# Substitutions in an antibody Fv designed against a FaeA-like protein

The target was a FaeA-like protein from Alphaproteobacteria: MSRCHQSTSTAAFVSIQSAMAHLERVVLKVLDEYPDGLTVDETCARAEYPRYSLQPRFTALKDRRVIRDTGLRRPNVSGRNAIVWRACHHDRREAQA

The starting Fv, with its heavy chain (HC) and light chain (LC) each numbered sequentially, was: VH: QVQLQESGPGLVKPSETLSLTCTVSGFDIKSYNGHWVRQAPGKGLEWLGVIMWDGMTAYNTPFTSRLTISVDTSKNQFSLKLSSVTAADTAVYYCAREDDGQFYHWGQGTLVTVSS VL: EIVLTQSPDFQSVTPKEKVTITCRASQSVGKILHWYQQKPDQSPKLLIKHISELVSGIPSRFSGSGSGTDFTLTINSLEAEDAATYYCQQTKKSPATFGQGTKLEIK

Backbone model:
Amino acid sequence: MSRCHQSTSTAAFVSIQSAMAHLERVVLKVLDEYPDGLTVDETCARAEYPRYSLQPRFTALKDRRVIRDTGLRRPNVSGRNAIVWRACHHDRREAQA
Amino acid sequence: QVQLQESGPGLVKPSETLSLTCTVSGFDIKSYNGHWVRQAPGKGLEWLGVIMWDGMTAYNTPFTSRLTISVDTSKNQFSLKLSSVTAADTAVYYCAREDDGQFYHWGQGTLVTVSS
Amino acid sequence: EIVLTQSPDFQSVTPKEKVTITCRASQSVGKILHWYQQKPDQSPKLLIKHISELVSGIPSRFSGSGSGTDFTLTINSLEAEDAATYYCQQTKKSPATFGQGTKLEIK
């Protein structure tokens, strides 16, 4: 249904980031730099973290509606198609532009 | 309240397989990583490996050929098997839940002695 | 593999004095450096996460500092109950590693 919190703006996004767990902030910082979205493996490569460190953060961030599934898929390191995730504040910024 | 508890035999014969289970309560293991750490008597902490709920694992290098960590999400358990044990594997074995990169919740530990 | 080297290995300390324990990483660990306390026959207890974030319920006499590769745990005004072994830990890179430990005793 709704995949993003309606109140998430760029300014609110910065405020939310400061209140979050450290590894969640790492994920969001990388996704902020890539508005078109990244898979978990792409995020880990850019942040230089092992997958087990960051993958649970995607579940937590999705459940809190801070990131969303773009509907796009790209291969992960195993060759299987993986979800391309996007930070929700990019959606709000685009709607306001 | 989050709790972890190790269980399994306290005595294992050399060359056999050490097998332990960590039973968790107070949380759903599908959202967290489970770790195994051991401590030989009078020695420091040694990280053994990690399992995610989907079965993905990573092991410390010396153990890659002998260590298997598995998870049973229906029972809220994850387990350790260490094959071909020797006296050097005598230690207190801890399970722990990772929370934002650190081990906030630990089991009480169980001593496993490898002896004839 | 990232090696964490603590100093000192052992220290005998008078109550009420300041204690400093250092941890040096062989490579940068960013902010992913944590401190644990372990008393005899007990599980490790998390004291400080991410270099300097004091865990809820831990006395304010404990503090952490540092960056990159050089980190410090400080105990201001040591209490008798602080006699324990202290470990630093990194989880930035696999495998996760611990320092060798620093044992504090009360004089």

Every structure and every effect on binding described here was predicted by computation rather than measured.

## Step 1: LC position 91

The first substitution was T to A at LC position 91, in CDR-L3, where the threonine only grazed target S53. The modelled interaction became weaker, so the starting design remained the baseline. Alanine grazed S53 too, and HC E98 gained a salt bridge with target R57. These contacts did not explain the loss.

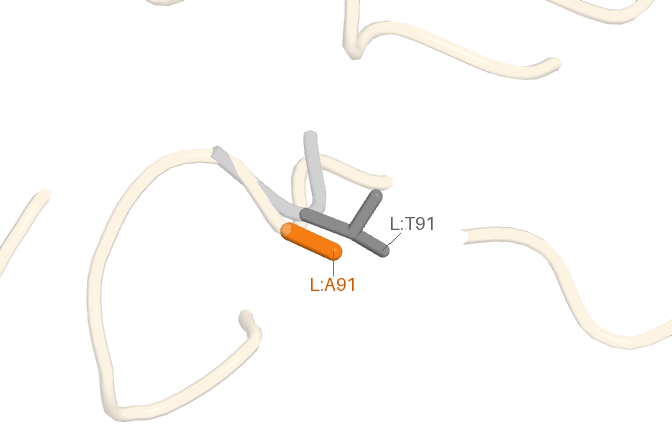
T to A at LC position 91, with the old side chain gray and the new one orange; target residues, blue in close-ups, were too distant to be drawn. Each close-up shows one of several predicted models, with close polar atoms joined by dashes; some don't hold up in repeat predictions, and the text doesn't count them.

## Step 2: LC position 32

In CDR-L1, I to E at LC position 32 replaced a side chain that rested against target H22 and Y49. This strengthened the modelled interaction, and the variant became the baseline. Glutamate still lay against Y49 and now hydrogen bonded to both residues. Histidine and tyrosine carry polar groups on their rings, so a carboxylate probably suited them better than a hydrocarbon did. The salt bridge from HC E98 to target R57 also appeared, though it had accompanied a loss in step 1.

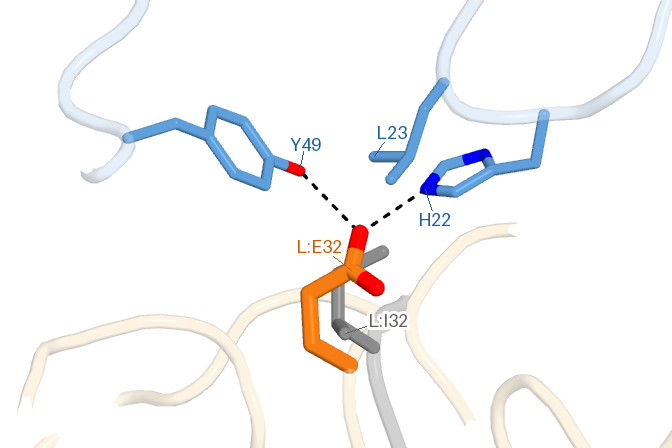
I to E at LC position 32, with target H22, L23 and Y49.

## Step 3: LC position 92

The lysine changed by K to E at LC position 92, in CDR-L3, hydrogen bonded to the backbone of target A47 and E48 and lay along Y49. With glutamate, the modelled interaction was much weaker, and the baseline was kept. The new residue only brushed target E48, Y49 and P50. A carboxylate cannot donate hydrogen bonds to backbone carbonyls, and losing those bonds and the packing probably outweighed a new salt bridge between LC K93 and target E48.

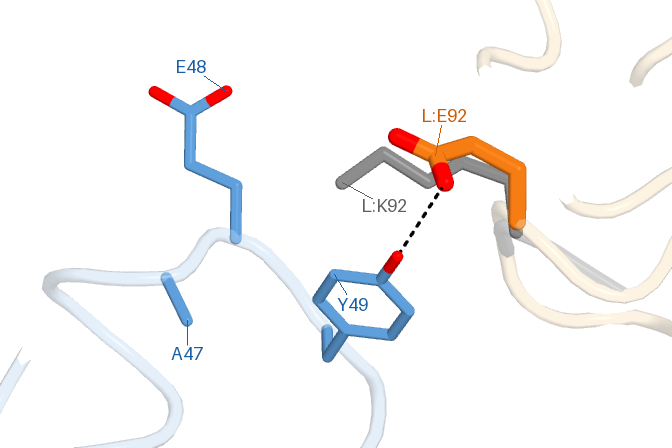
K to E at LC position 92, with target A47, E48 and Y49.

## Step 4: HC position 101

G to A at HC position 101 added a methyl group in CDR-H3, where glycine had made marginal contact with target L23. The modelled interaction weakened, and glycine was retained. Alanine skimmed target L23, S53 and R57. Its neighbour, HC D100, gained a salt bridge with R57 but lost its packing against target A21 and H22 and its hydrogen bond to the H22 backbone. Glycine's small size or flexibility may have been needed to position that aspartate.

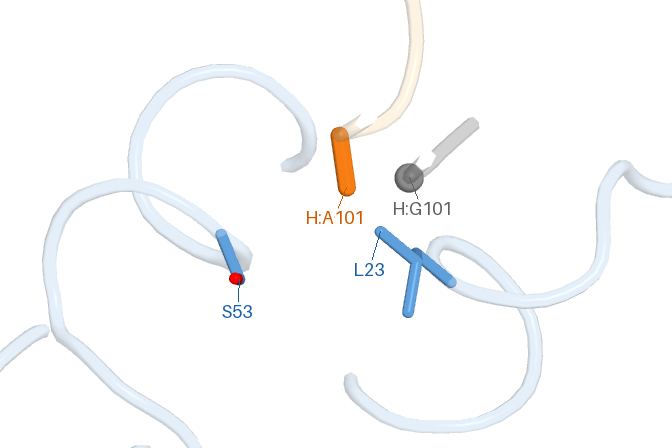
G to A at HC position 101, with target L23 and S53.

## Step 5: LC position 92

K to V at LC position 92 again removed the lysine that reached the backbone of target A47 and E48 and lay against Y49. The result was a far weaker modelled interaction, so lysine stayed. Like glutamate, valine made only glancing contact with target E48, Y49 and P50. Since a neutral residue and an acidic one were both so costly, the likely cause was the loss of lysine's reach and hydrogen-bonding amine, more than charge repulsion.

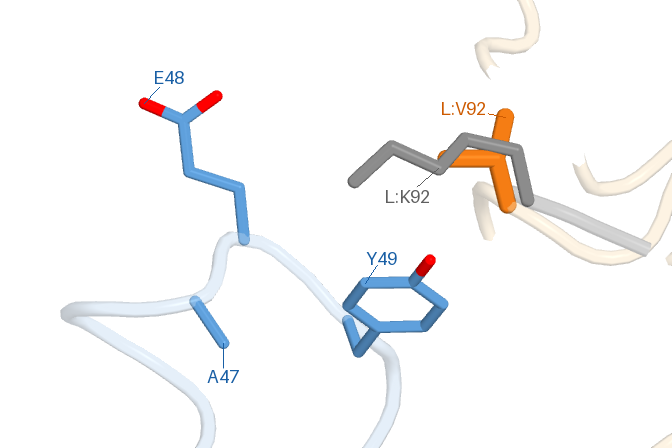
K to V at LC position 92, with target A47, E48 and Y49.

## Step 6: HC position 53

W to T at HC position 53, in CDR-H2, replaced a tryptophan that had no consistent contact with the target. The modelled interaction grew stronger, and the substitution joined LC E32 in the baseline. Threonine hydrogen bonded to target Q55 and sat against P56. In addition, HC D54 now packed against Q55, and the backbone of LC A96 hydrogen bonded to target Y52. A small polar residue apparently fitted this helical surface better than a bulky ring.

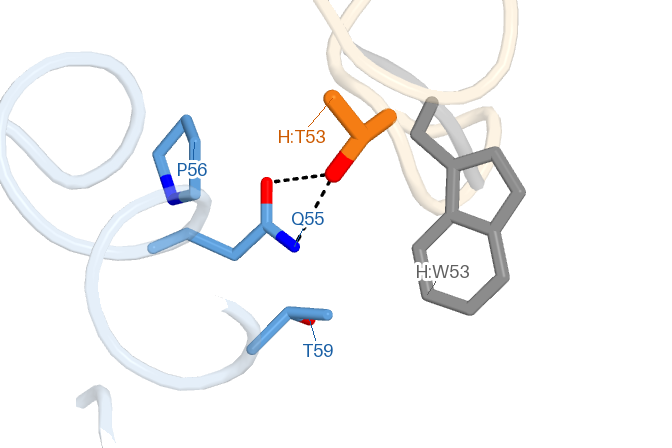
W to T at HC position 53, with target Q55, P56 and T59.

## Step 7: LC position 94

Next came S to T at LC position 94, a CDR-L3 site tucked against target P50 and Y52. A weaker modelled interaction followed, leaving the baseline as it was. Threonine kept the contact with Y52 but not with P50, and HC A58 lost its packing against Y52, although the backbone of HC T53 gained a hydrogen bond to target Q55. The extra methyl group may have disturbed the fit around the tyrosine.

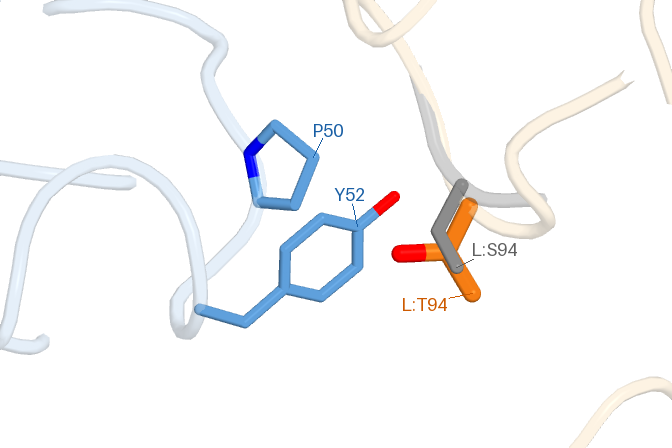
S to T at LC position 94, with target P50 and Y52.

## Step 8: HC position 52

M to D at HC position 52 placed an acid in CDR-H2, where methionine had leaned on target R51 and Y52. The modelled interaction was essentially unchanged, and the substitution was not adopted. Aspartate formed a salt bridge with R51 and still touched Y52. HC D54 gained a hydrogen bond to target Q55, while the bond from the LC A96 backbone to Y52 disappeared. The gains and losses plausibly cancelled.

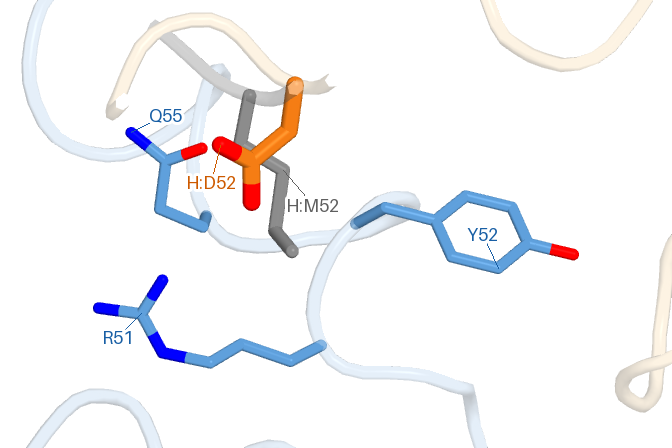
M to D at HC position 52, with target R51, Y52 and Q55.

## Step 9: HC position 54

In the same loop, D to T at HC position 54 replaced an aspartate that formed a salt bridge with target R51 and packed against Q55. This made the modelled interaction weaker, and aspartate was kept. Threonine preserved the Q55 contact but had no charge to pair with the arginine, which probably accounted for some of the loss. The hydrogen bond from the LC A96 backbone to target Y52 was also gone.

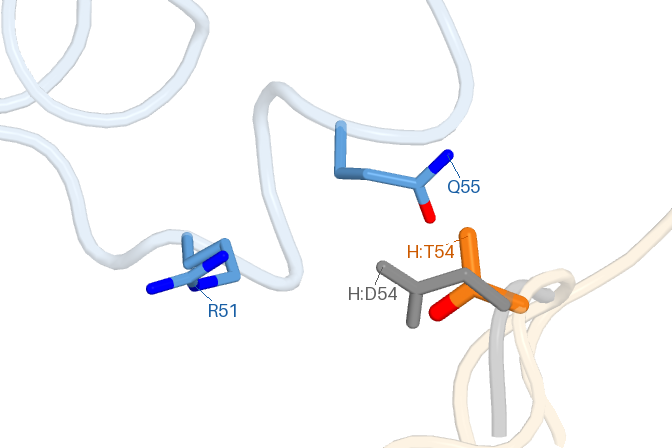
D to T at HC position 54, with target R51 and Q55.

## Step 10: HC position 100

D to Y at HC position 100 altered the CDR-H3 residue that packed against target A21 and H22 and hydrogen bonded to the backbone of H22 and L23. The modelled interaction weakened sharply, and the baseline stood. Tyrosine made none of those contacts and lay against target R57 instead. The Fv shifted on the target, and packing was lost between HC T53 and target P56 and between HC A58 and target Y52. A short carboxylate is well suited to accepting hydrogen bonds from backbone amides near the start of a helix, a role the large ring probably could not fill.

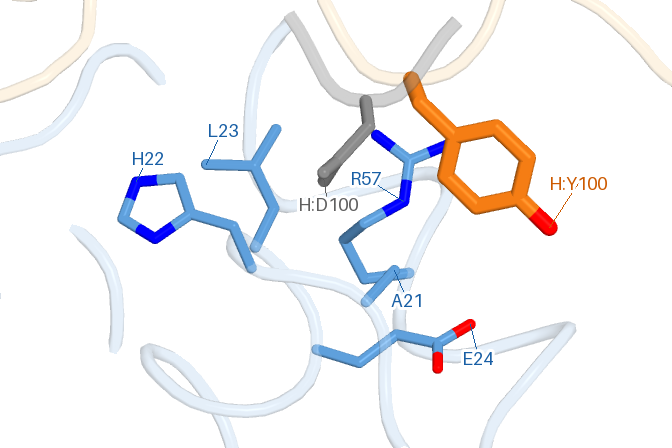
D to Y at HC position 100, with target A21, H22, L23, E24 and R57.

## Step 11: LC position 31

K to L at LC position 31 exchanged a CDR-L1 lysine that rested on target H22. The strength of the modelled interaction hardly moved, so the baseline kept lysine. Leucine rested on H22 as well, suggesting that this contact relied on the hydrocarbon part of the side chain and did not need a charge.

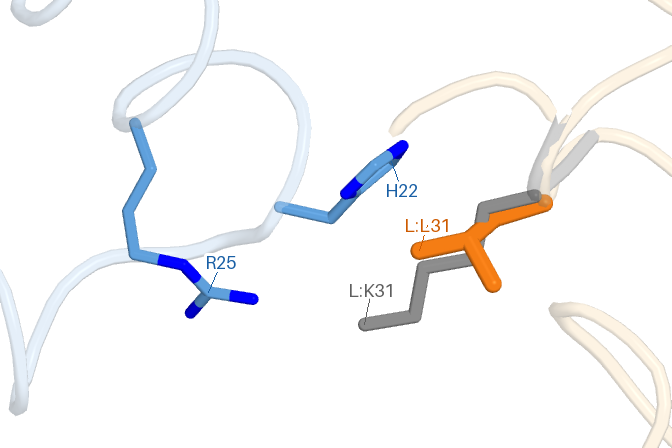
K to L at LC position 31, with target H22 and R25.

## Step 12: LC position 96

A to T at LC position 96, in CDR-L3, changed a residue whose backbone hydrogen bonded to target Y52. The modelled interaction stayed about as strong, and alanine remained in the baseline. Threonine kept the bond, and LC S94 gained a hydrogen bond to Y52 without evident benefit. The position probably tolerated the change because its contact came from the main chain.

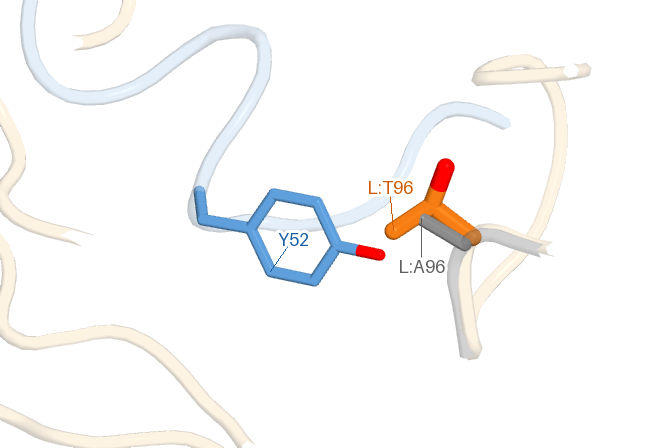
A to T at LC position 96, with target Y52.

## Step 13: HC position 100

D to M at HC position 100 put a flexible, nonpolar side chain in place of the aspartate that touched target A21 and H22 and bonded to the backbone of H22 and L23. The modelled interaction came out weaker, and the substitution was dropped. Methionine lay against target E24 and R57, while HC T53 and A58 again lost their packing against target P56 and Y52, respectively. Both replacements at this position gave up the backbone hydrogen bonds, the likely shared cause. Methionine may have cost less than tyrosine because it was easier to accommodate.

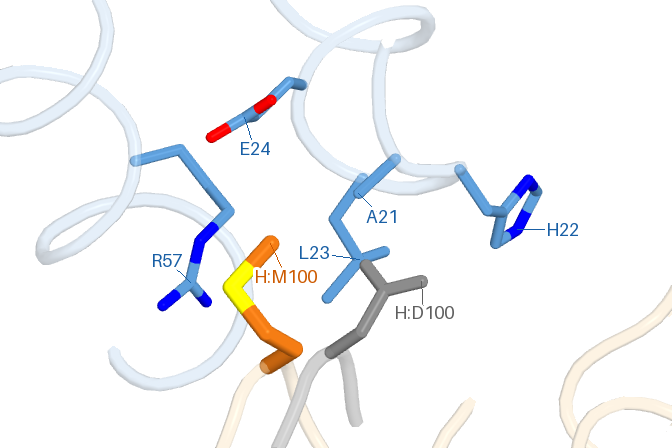
D to M at HC position 100, with target A21, H22, L23, E24 and R57.

## Step 14: HC position 102

Q to Y at HC position 102 changed a CDR-H3 glutamine that made no persistent contact with the target. The modelled interaction became stronger, and tyrosine was carried into the baseline. It made no persistent target contact either, so the contacts offered no explanation. The ring might have steadied the loop, but this was conjecture.

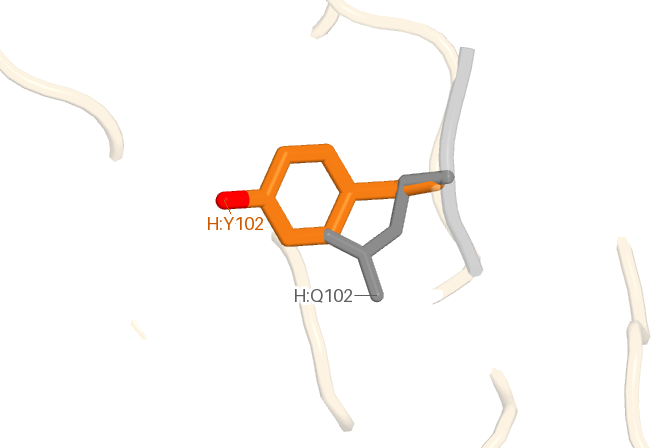
Q to Y at HC position 102, with no target residue near enough to be drawn.

## Step 15: HC position 52

M to D at HC position 52 was repeated on the baseline that now included HC Y102, with methionine still against target R51 and Y52. There was no appreciable change in the modelled interaction, and methionine stayed. Aspartate again paired with R51 and touched Y52. Hydrogen bonds appeared from HC D54 to target Q55 and from LC K92 to the backbone of target A47, but Y52 lost its packing with HC H35 and its bond to the LC A96 backbone. As in step 8, new polar contacts seemed to be offset by a looser fit around the tyrosine.

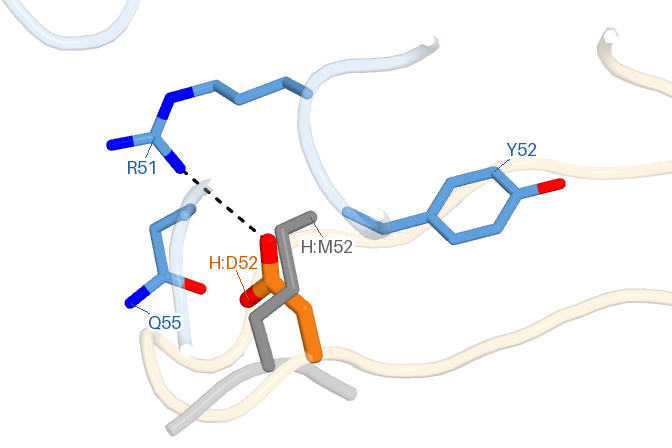
M to D at HC position 52, with target R51, Y52 and Q55.

## Step 16: HC position 33

N to D at HC position 33, in CDR-H1, replaced an asparagine that hydrogen bonded to the backbone of target Y52. The modelled interaction lost strength, so asparagine was retained. Aspartate only brushed target Y52, Q55 and P56, and HC T53 no longer packed against P56. Asparagine and aspartate are nearly the same shape, so the loss probably reflected the amide's ability to donate a hydrogen bond, which the carboxylate lacks.

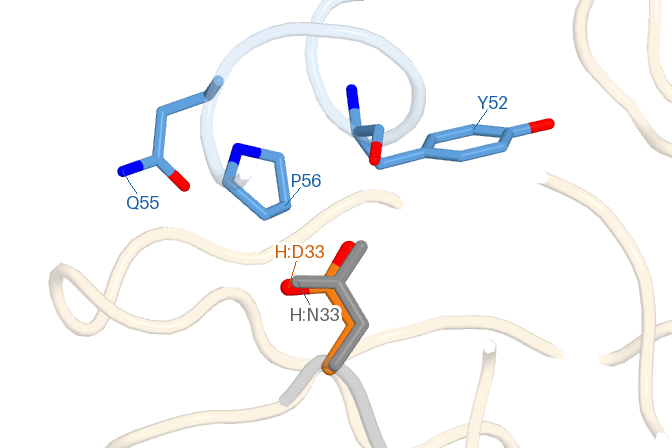
N to D at HC position 33, with target Y52, Q55 and P56.

## The final design and what the target favored

The best design combined I to E at LC position 32, W to T at HC position 53 and Q to Y at HC position 102. Its modelled interaction was much stronger than that of the starting design, and its interface was predicted with confidence.

Its sequence was: VH: QVQLQESGPGLVKPSETLSLTCTVSGFDIKSYNGHWVRQAPGKGLEWLGVIMTDGMTAYNTPFTSRLTISVDTSKNQFSLKLSSVTAADTAVYYCAREDDGYFYHWGQGTLVTVSS VL: EIVLTQSPDFQSVTPKEKVTITCRASQSVGKELHWYQQKPDQSPKLLIKHISELVSGIPSRFSGSGSGTDFTLTINSLEAEDAATYYCQQTKKSPATFGQGTKLEIK

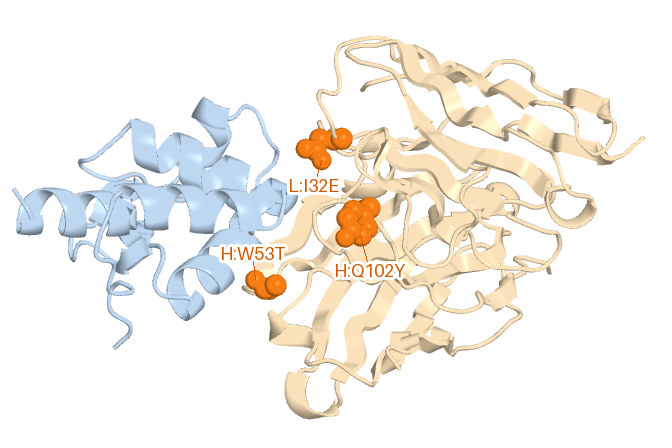
The whole final complex, with the target pale blue, the binder pale orange and the side chains that differ from the start shown as orange spheres.

The predictions favored side chains that hydrogen bonded to the target's backbone: a short acidic acceptor at HC 100 for target H22 and L23, a long lysine donor at LC 92 for target E48, and an amide at HC 33 for target Y52. They also favored polar partners for the target's side chains, with glutamate at LC 32 facing H22 and Y49, threonine at HC 53 facing Q55 and P56, and aspartate at HC 54 facing R51. Tyrosine was preferred to glutamine at HC 102 for reasons that remained unclear.

In the final model, HC H35, W47, V50 and A58 surrounded target Y52, HC M56 lay against target R51, HC E98 paired with target R57, and LC H50 touched target H22, although none of these binder residues was varied. Aspartate at HC 52, leucine at LC 31 and threonine at LC 96 were tolerated without predicted gain.

The changes to avoid, according to the predictions, were those that removed hydrogen bonds to the target's backbone, above all at LC 92 and HC 100, or the charge at HC 54. Even small changes in size were disfavored at HC G101, LC S94 and LC T91, and a new salt bridge did not by itself ensure a stronger modelled interaction.